The target was a LysR family substrate-binding domain-containing protein from Bradyrhizobium.

Target sequence: MLTGRFDAAILFDPGPVRGLATQVIFREPLSLAVYVSHPLAAQKTVSAGQLKGEAFIAAPAEVAPRLRQSIAGYCRSGGFEPTFRLEVELQQTIVSLVAENLGIALVPRSMAKLGIANLAFRDLEDAPIIEHVVAWRPGNLNPALAPFLAEAHSDVAAGLD

Starting minibinder: SIYILLEQEQESEGYLFLSVFVREKGKIYPAYALVKNNSVTTVDLGDIKVIVELKGDKYTVTVEDKDGNKVTVEADTSDTFKVYSDDDSNR

Predicted complex (target, then binder):
Amino acid sequence: MLTGRFDAAILFDPGPVRGLATQVIFREPLSLAVYVSHPLAAQKTVSAGQLKGEAFIAAPAEVAPRLRQSIAGYCRSGGFEPTFRLEVELQQTIVSLVAENLGIALVPRSMAKLGIANLAFRDLEDAPIIEHVVAWRPGNLNPALAPFLAEAHSDVAAGLD
Amino acid sequence: SIYILLEQEQESEGYLFLSVFVREKGKIYPAYALVKNNSVTTVDLGDIKVIVELKGDKYTVTVEDKDGNKVTVEADTSDTFKVYSDDDSNR
């Protein structure tokens, strides 16, 4: 959540926001988080259509609009609109609620290394790619942040020729 | 050079939930860690390891690569965002 007095924050891509500078720093697929005995945990990979009828736990759209769009878009590719049973701002809280069998969540795949009891992570077929973004107010850039952000984007140069 | 971004999600009873992004050798490595008070958690990302130790209101993040390069950052649990560059690593 970006309010008044912050220097910078790491968040899921907010899209264009007035008065906010952003830079994508990492892209990764979403993965499925489910309770360990959920039927979907018996599969290594889960398709979008298999999520139909599940109760989703996610951050509110005003907190993470691109993430919500990615979740909803994935569900639509599987032929349904998701039901967001619980909205909570923090990813820590989301995965804790999944571990209590209160719903499912789509979360960054890098979170699969968390050692939370009763929680399983599964790959998604055609997983949506989410973007991690550093956001700051123009003119308030933390000077220690600039070297991190000065990375040349070498992804265009890799593997083209 | 090793660059480290740290963002703490709100602390919950006796735990630190931390998002770490390491930039090294042109590659960015995300890591998430849930660390109990007075404990150490290691996230093995293959080419690097991220080691988080929480003690009271302070924690350390150590990044270690396969070549033996190692950088340690200390932060306070009250600081929700911190950035580090090893160009200034000799504190």
């Amino acid at each position: 959540m970006l309010t008044g007095r912050f220097d910078a924050a790491i968040l899921f891509d907010p899209g264009p926001v007035r008065g906010l500078a952003t830079q994508v720093i990492f892209r990764e697929p979403l993965s499925l988080a489910v309770y360990v005995s959920h039927p979907l945990a018996a599969q290594k990979t889960v398709s979008a259509g298999q999520l139909k009828g599940e109760a989703f736990i996610a951050a509110p759209a005003e907190v993470a609009p691109r993430l919500r769009q990615s979740i909803a878009g994935y569900c639509r590719s599987g032929g349904f609109e998701p039901t967001f049973r619980l909205e909570v701002e923090l990813q820590q809280t989301i995965v804790s609620l999944v571990a209590e069998n209160l719903g499912i969540a789509l979360v960054p795949r890098s979170m699969a290394k968390l050692g939370i009891a009763n929680l399983a992570f599964r790959d998604l077929e055609d997983a949506p790619i989410i973007e991690h973004v550093v956001a700051w107010r123009p003119g308030n850039l933390n000077p220690a942040l600039a070297p991190f952000l000065a990375e040349a984007h070498s992804d265009v140069a890799a593997g083209l020729d | 050079s090793i660059y480290i971004l740290l963002e703490q999600e709100q602390e919950s009873e006796g735990y630190l939930f931390l998002s770490v992004f390491v930039r090294e050798k042109g590659k960015i490595y995300p890591a998430y860690a849930l660390v109990k008070n007075n404990s150490v958690t290691t996230v093995d990302l293959g080419d690097i390891k991220v080691i988080v130790e929480l003690k009271g209101d302070k924690y350390t993040v150590t990044v270690e690569d396969k070549d033996g390069n190692k950088v340690t950052v200390e932060a306070d649990t009250s600081d929700t965002f911190k950035v580090y560059s090893d160009d200034d690593s000799n504190r």

All structures and effects described here were computed, and none has been confirmed by experiment.

The Pro30→Leu mutant was predicted to behave as an improved binder. Pro30, in the binder's third strand, lay against the target's Phe26 and Ser110, and leucine kept both while also reaching His132. The longer nonpolar side chain probably filled this patch better, and leucine generally suits a strand better than proline does. Although binder Glu9 lost its hydrogen bond to the backbone of target Gln92, this mutant became the reference.

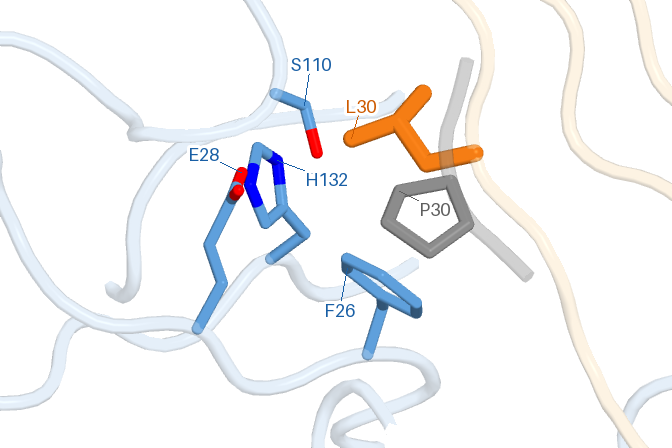
Pro30→Leu near target Phe26, Glu28, Ser110 and His132, with the old side chain in gray, the new one in orange and target residues in blue. Each close-up shows one of several predicted models, with close polar atoms joined by dashes; only those that persist from model to model count as bonds in the text.

When introduced into this reference, Phe17→Trp had essentially no effect on predicted binding. From the second strand, phenylalanine contacted the target's Gln92 and Leu114, and tryptophan added Val95. The site apparently had room for a bigger ring without rewarding it, so Phe17 stayed.

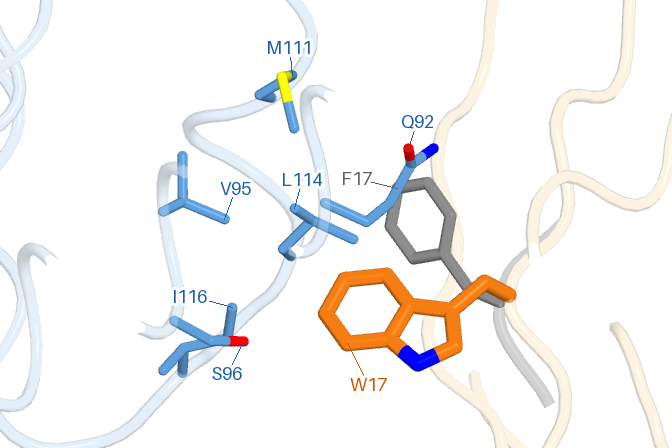
Phe17→Trp near target Gln92, Val95, Met111 and Leu114.

Phe81→Met made modelled binding no different. This eighth-strand residue covered the target's Ala8, Ala9, Ile10 and Leu145, and methionine held all but Leu145. A flexible hydrophobic chain seemed an adequate substitute for the ring, though it offered no reason to switch.

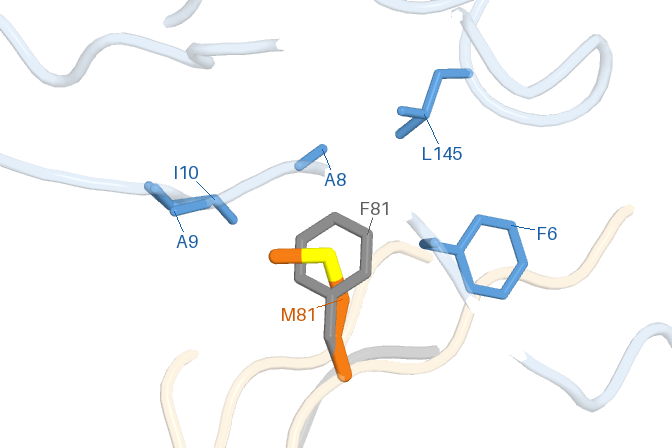
Phe81→Met beside target Ala8, Ala9, Ile10 and Leu145.

With Val71→Tyr on the binder, predicted affinity matched the reference. Neither side chain made lasting contact with the target from this seventh-strand position, so the added ring presumably had nothing to engage.

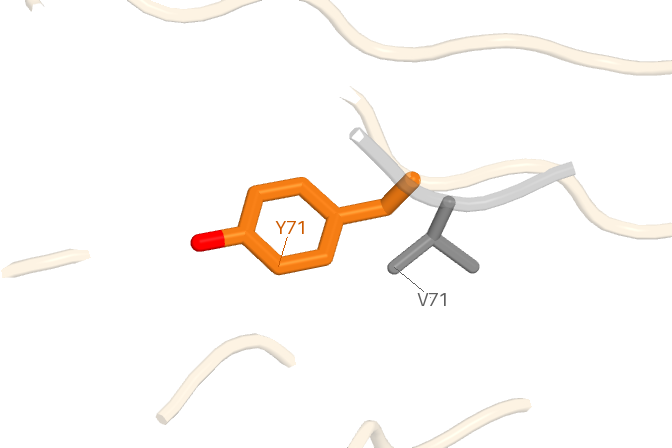
Val71→Tyr, with no target residue close enough to draw.

The Glu7→Asp/Lys27→Tyr mutant behaved in the model as a binder equivalent to the reference. Glu7, in the first strand, rested on target Ile10 and hydrogen-bonded to its backbone. The shorter aspartate kept the packing but lost the bond. In the third strand, Lys27 had no regular partner, and tyrosine only grazed target Asp155. The hydrogen bond looked dispensable, unless the two changes offset each other.

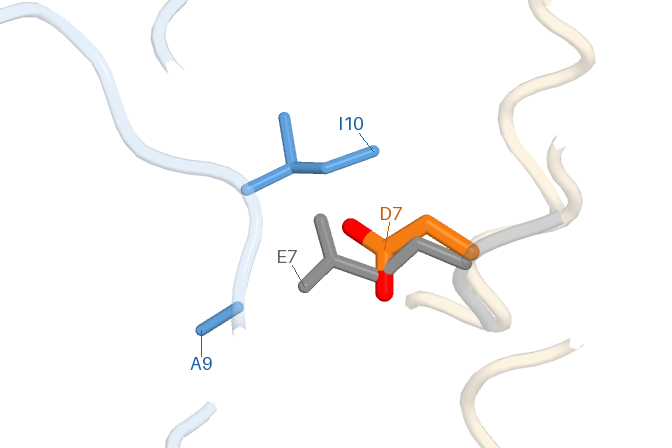
Glu7→Asp beside target Ala9 and Ile10.

Introducing Leu5→Asp/Phe21→Asn severely impaired predicted binding. Leu5, in the first strand, had sat against the target's Ile10 and Phe148, while Phe21, in the second, touched both of those along with Ile25, Phe26 and His132. The mutant could not be placed reliably on the target, so its contacts were unknown. Putting a charge and a small amide against such a greasy surface likely removed the heart of the interface, but the damage could not be divided between the changes.

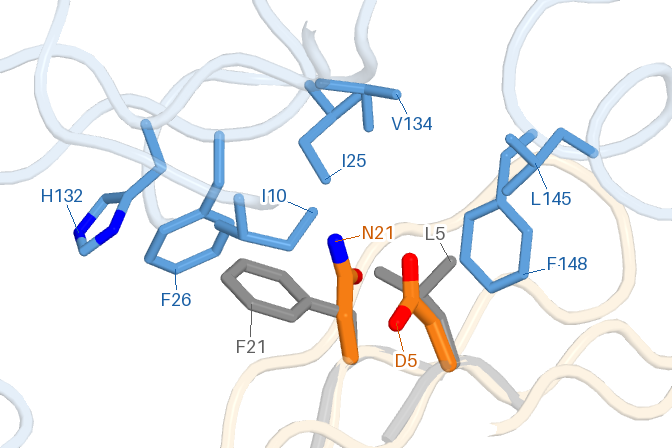
Leu5→Asp/Phe21→Asn laid onto the reference pose, near target Ile10, Ile25, Phe26, His132 and Phe148.

Tyr3→Trp/Ala33→Tyr made computed binding weaker. In the first strand, tryptophan preserved Tyr3's contacts with target Pro147 and Phe148 and added a hydrogen bond to Glu151. Position 33, in the third strand, only brushed target Leu114 with either side chain. Elsewhere, binder Asp44 lost its backbone hydrogen bond to target Lys113. That loss may have mattered, but this pair alone could not show which change was responsible.

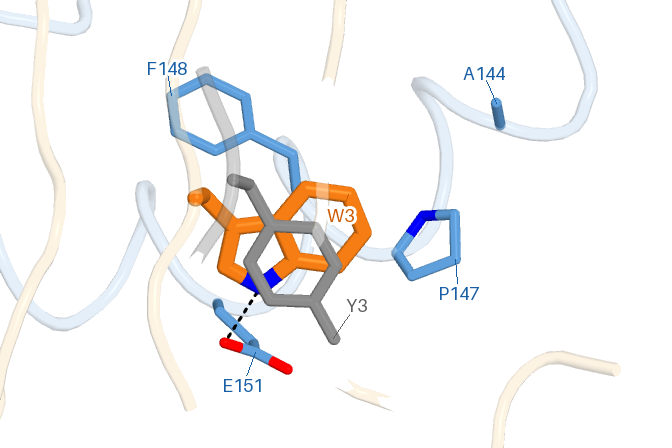
Tyr3→Trp near target Ala144, Pro147, Phe148 and Glu151.

For Val43→Tyr, expected affinity was level with the reference. Valine, in the fourth strand, leaned on target Lys113, whereas tyrosine made only glancing contact with it. The lack of a penalty suggested that close side-chain packing here contributed little.

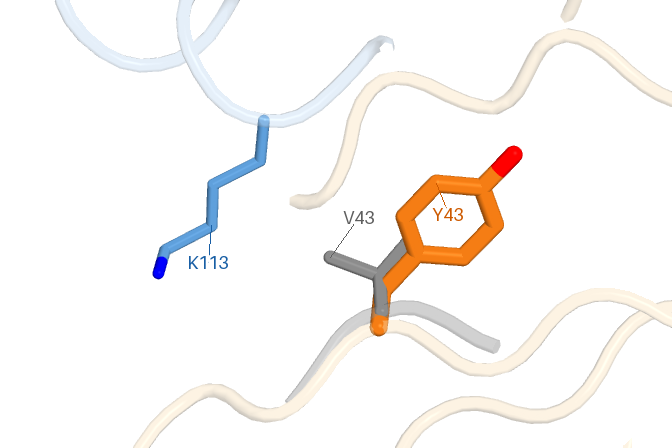
Val43→Tyr beside target Lys113.

The Ser78→Arg mutant was also predicted to bind about as well as the reference. This loop serine just skimmed the target's Arg5, and the new arginine found no consistent partner. It presumably stayed in solvent, where its charge mattered little.

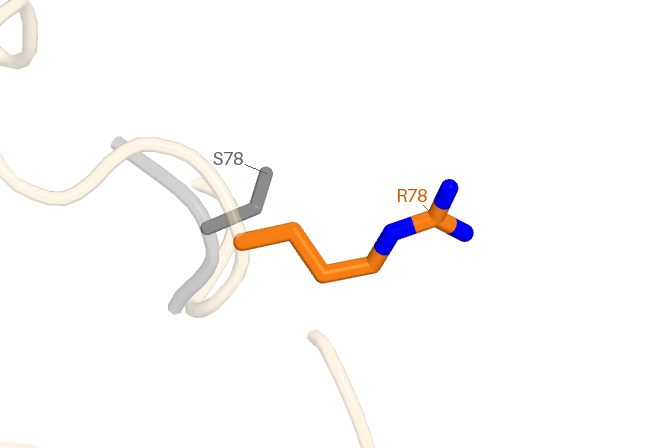
Ser78→Arg, with no target residue within drawing range.

When added to the reference, Glu9→Val/Phe17→Arg impaired modelled binding. In the first strand, valine traded Glu9's faint contact with target Gln92 for packing on Leu90. Arginine at 17 stayed on Gln92 and hydrogen-bonded to target Thr93, but gave up Leu114. Since both phenylalanine and tryptophan had reached that leucine, losing hydrophobic cover there was a plausible cause, although a cost from Val9 could not be excluded.

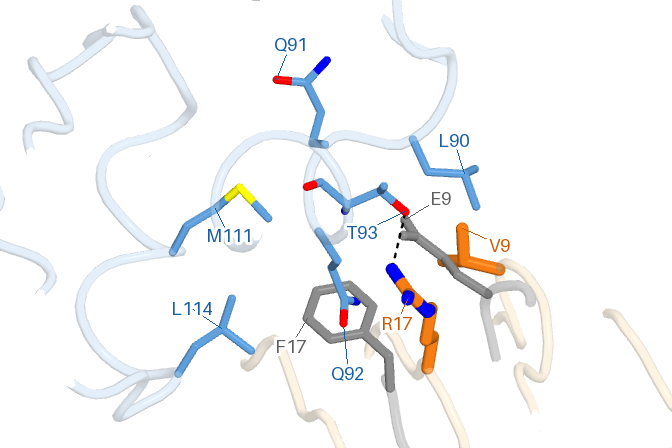
Glu9→Val/Phe17→Arg near target Leu90, Gln92, Thr93 and Leu114.

Tyr3→Glu/Leu5→Gln made predicted binding much weaker. These first-strand neighbors had together covered the target's Pro147, Phe148 and Ile10, and without them the model found no trustworthy binding arrangement. Polar side chains were probably a poor match for that nonpolar surface. This was another heavy loss involving a polar replacement of Leu5, which pointed toward that position, though it was never changed alone.

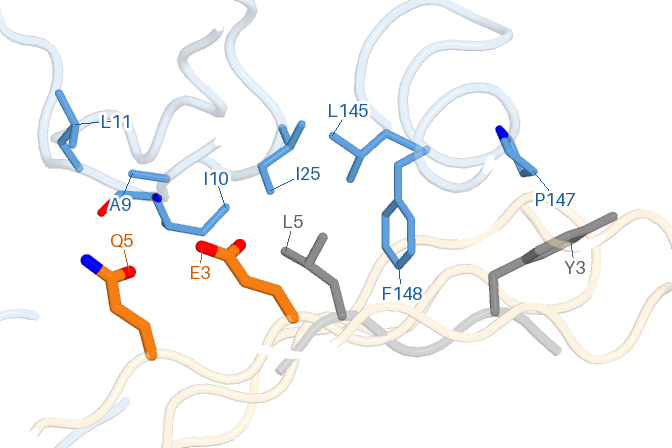
Tyr3→Glu/Leu5→Gln overlaid on the reference pose, near target Ile10, Leu145, Pro147 and Phe148.

With Ala33→Tyr alone, computed affinity fell far below the reference. The marginal contact with target Leu114 persisted, and binder Arg23 even gained a salt bridge to target Asp155, but the backbone hydrogen bond from binder Asp44 to target Lys113 disappeared again. The direct contacts at 33 did not explain the drop; perhaps the bulky ring displaced nearby parts of the binder. This change was therefore the likely source of the earlier loss with Tyr3→Trp/Ala33→Tyr.

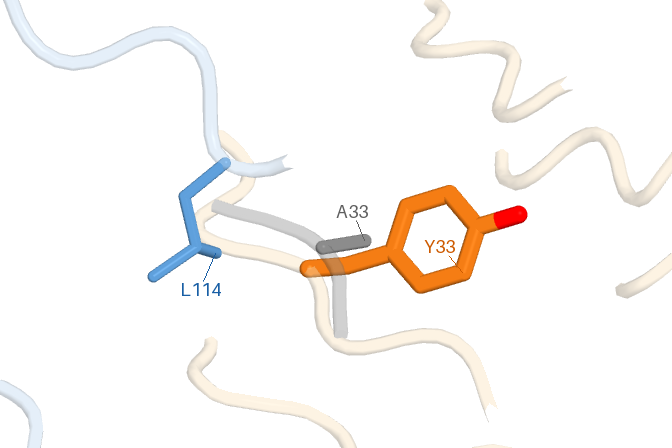
Ala33→Tyr beside target Leu114.

The Leu34→Tyr/Val83→Thr mutant behaved as an equivalent binder in the prediction. Leu34, in the third strand, lightly touched target Leu114 and Ile116, and tyrosine grazed only Leu114. In the eighth strand, threonine, which resembles valine in shape but carries a hydroxyl, kept target Ala144 and let go of Leu145. Both positions seemed to lie on a forgiving rim of the interface.

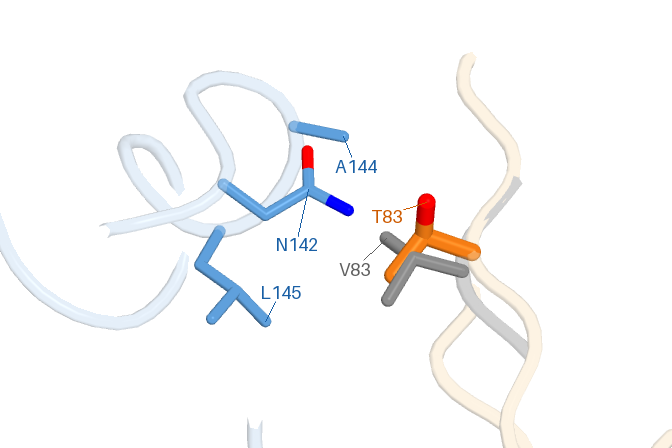
Val83→Thr near target Asn142, Ala144 and Leu145.

Introducing Tyr32→Met had no appreciable effect on expected binding. This third-strand tyrosine lay across the target's Ser110, Met111 and Leu114, and methionine retained Ser110 and Met111. Nonpolar bulk appeared to be enough, without the ring or its hydroxyl. Tyr32 was kept.

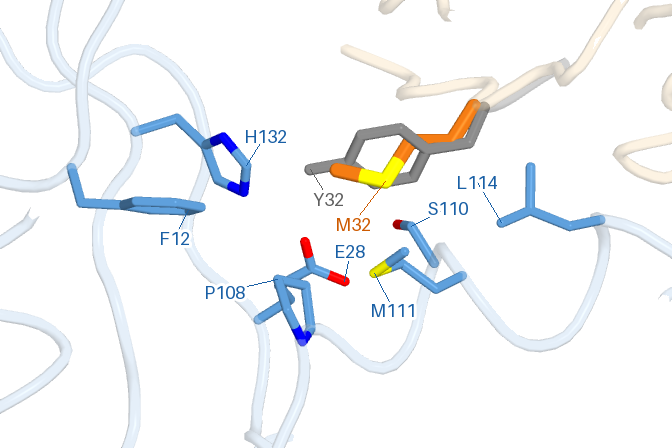
Tyr32→Met near target Ser110, Met111 and Leu114.

Glu7→Tyr/Gln8→Leu made predicted binding stronger. Tyrosine gave up the glutamate's hydrogen bond to the backbone of target Ile10 but packed against both Ala9 and Ile10. Next door in the first strand, neither Gln8 nor Leu8 engaged the target steadily. A ring extending the hydrophobic interface was the simplest explanation, and it agreed with the earlier tolerance of aspartate, which also lacked that bond. Leu8 might still have helped indirectly, for example by stabilizing the strand. Both changes were carried into the new reference.

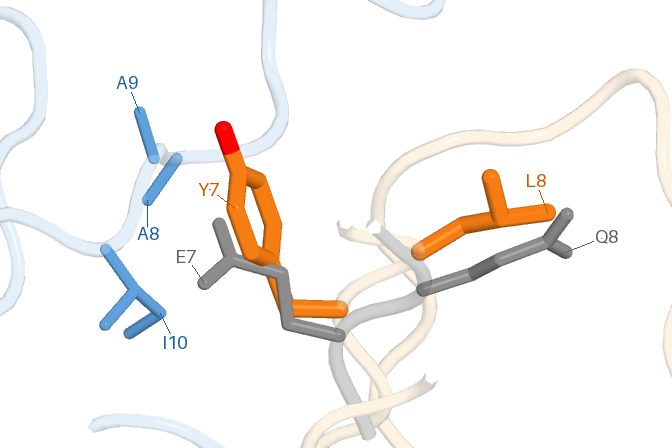
Glu7→Tyr/Gln8→Leu beside target Ala8, Ala9 and Ile10.

With Tyr3→Lys, modelled affinity matched that of the updated reference. Lysine lost target Pro147 but still lay against Phe148, probably using the hydrocarbon part of its chain. Position 3 thus did not seem to need a ring. That added to the suspicion on Leu5 in the Tyr3→Glu/Leu5→Gln mutant, although tolerance of lysine did not guarantee tolerance of glutamate.

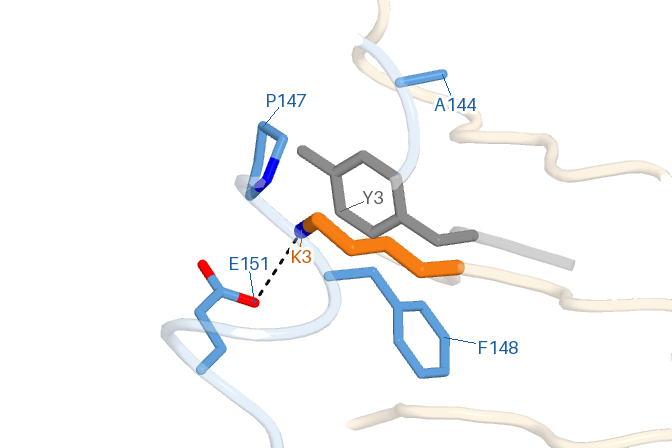
Tyr3→Lys near target Ala144, Pro147, Phe148 and Glu151.

The Glu9→Gln mutant was predicted to perform on a par with the reference. Glu9 now made only a fleeting contact with target Leu90, and glutamine made no steady one, while neighboring binder Gln10 picked up a hydrogen bond to target Gln92. Neither removing the charge nor gaining that bond seemed to count for much, and the change was not kept.

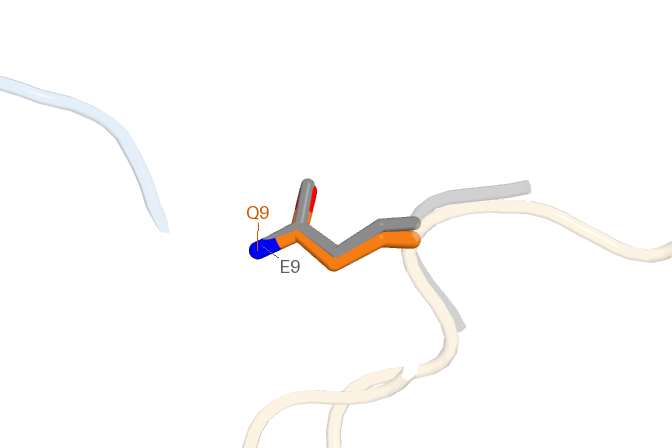
Glu9→Gln, with no target residue near enough to be shown.

The best design overall carried Glu7→Tyr/Gln8→Leu/Pro30→Leu. It had a confidently modelled interface and was predicted to bind far better than the starting minibinder.

Final sequence: SIYILLYLEQESEGYLFLSVFVREKGKIYLAYALVKNNSVTTVDLGDIKVIVELKGDKYTVTVEDKDGNKVTVEADTSDTFKVYSDDDSNR

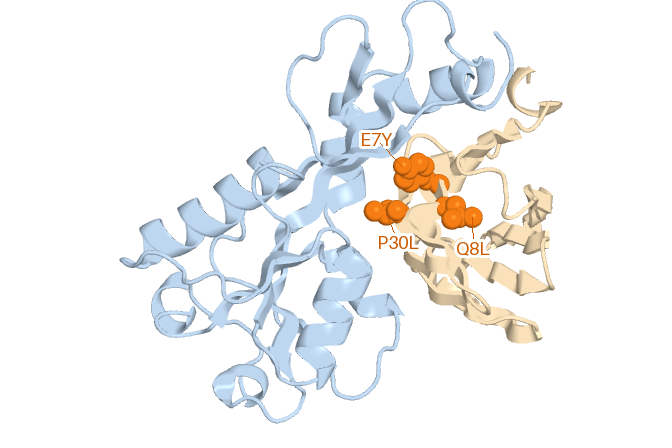
The whole final complex, with the target in pale blue, the binder in pale orange and the side chains that differ from the start as orange spheres.

Taken together, the predictions favored broad hydrophobic coverage of this target. Binder Leu5 and Phe21 appeared to carry the center, over the target's Ile10, Ile25, Phe26, Leu145 and Phe148, and did best left large and nonpolar. Leucine at 30 suited the target's Phe26, Ser110 and His132, and tyrosine at 7, tested together with Leu8, suited Ala9 and Ile10. Around that core, the models supported an aromatic at 17 to cover target Leu114, and either a ring or methionine at 32 and 81. Positions 3, 34, 43 and 83 were more permissive, and the changes tried at 71 and 78 offered nothing.

The predictions argued against polar replacements in the central patch, against arginine at 17 (at least alongside Val9), and against bulk at 33, where alanine went with an intact backbone hydrogen bond between binder Asp44 and target Lys113. Extra hydrogen bonds or salt bridges at the edges never came with a predicted gain, so the approach they favored was to preserve that backbone bond and fit nonpolar side chains closely to the target's hydrophobic surface.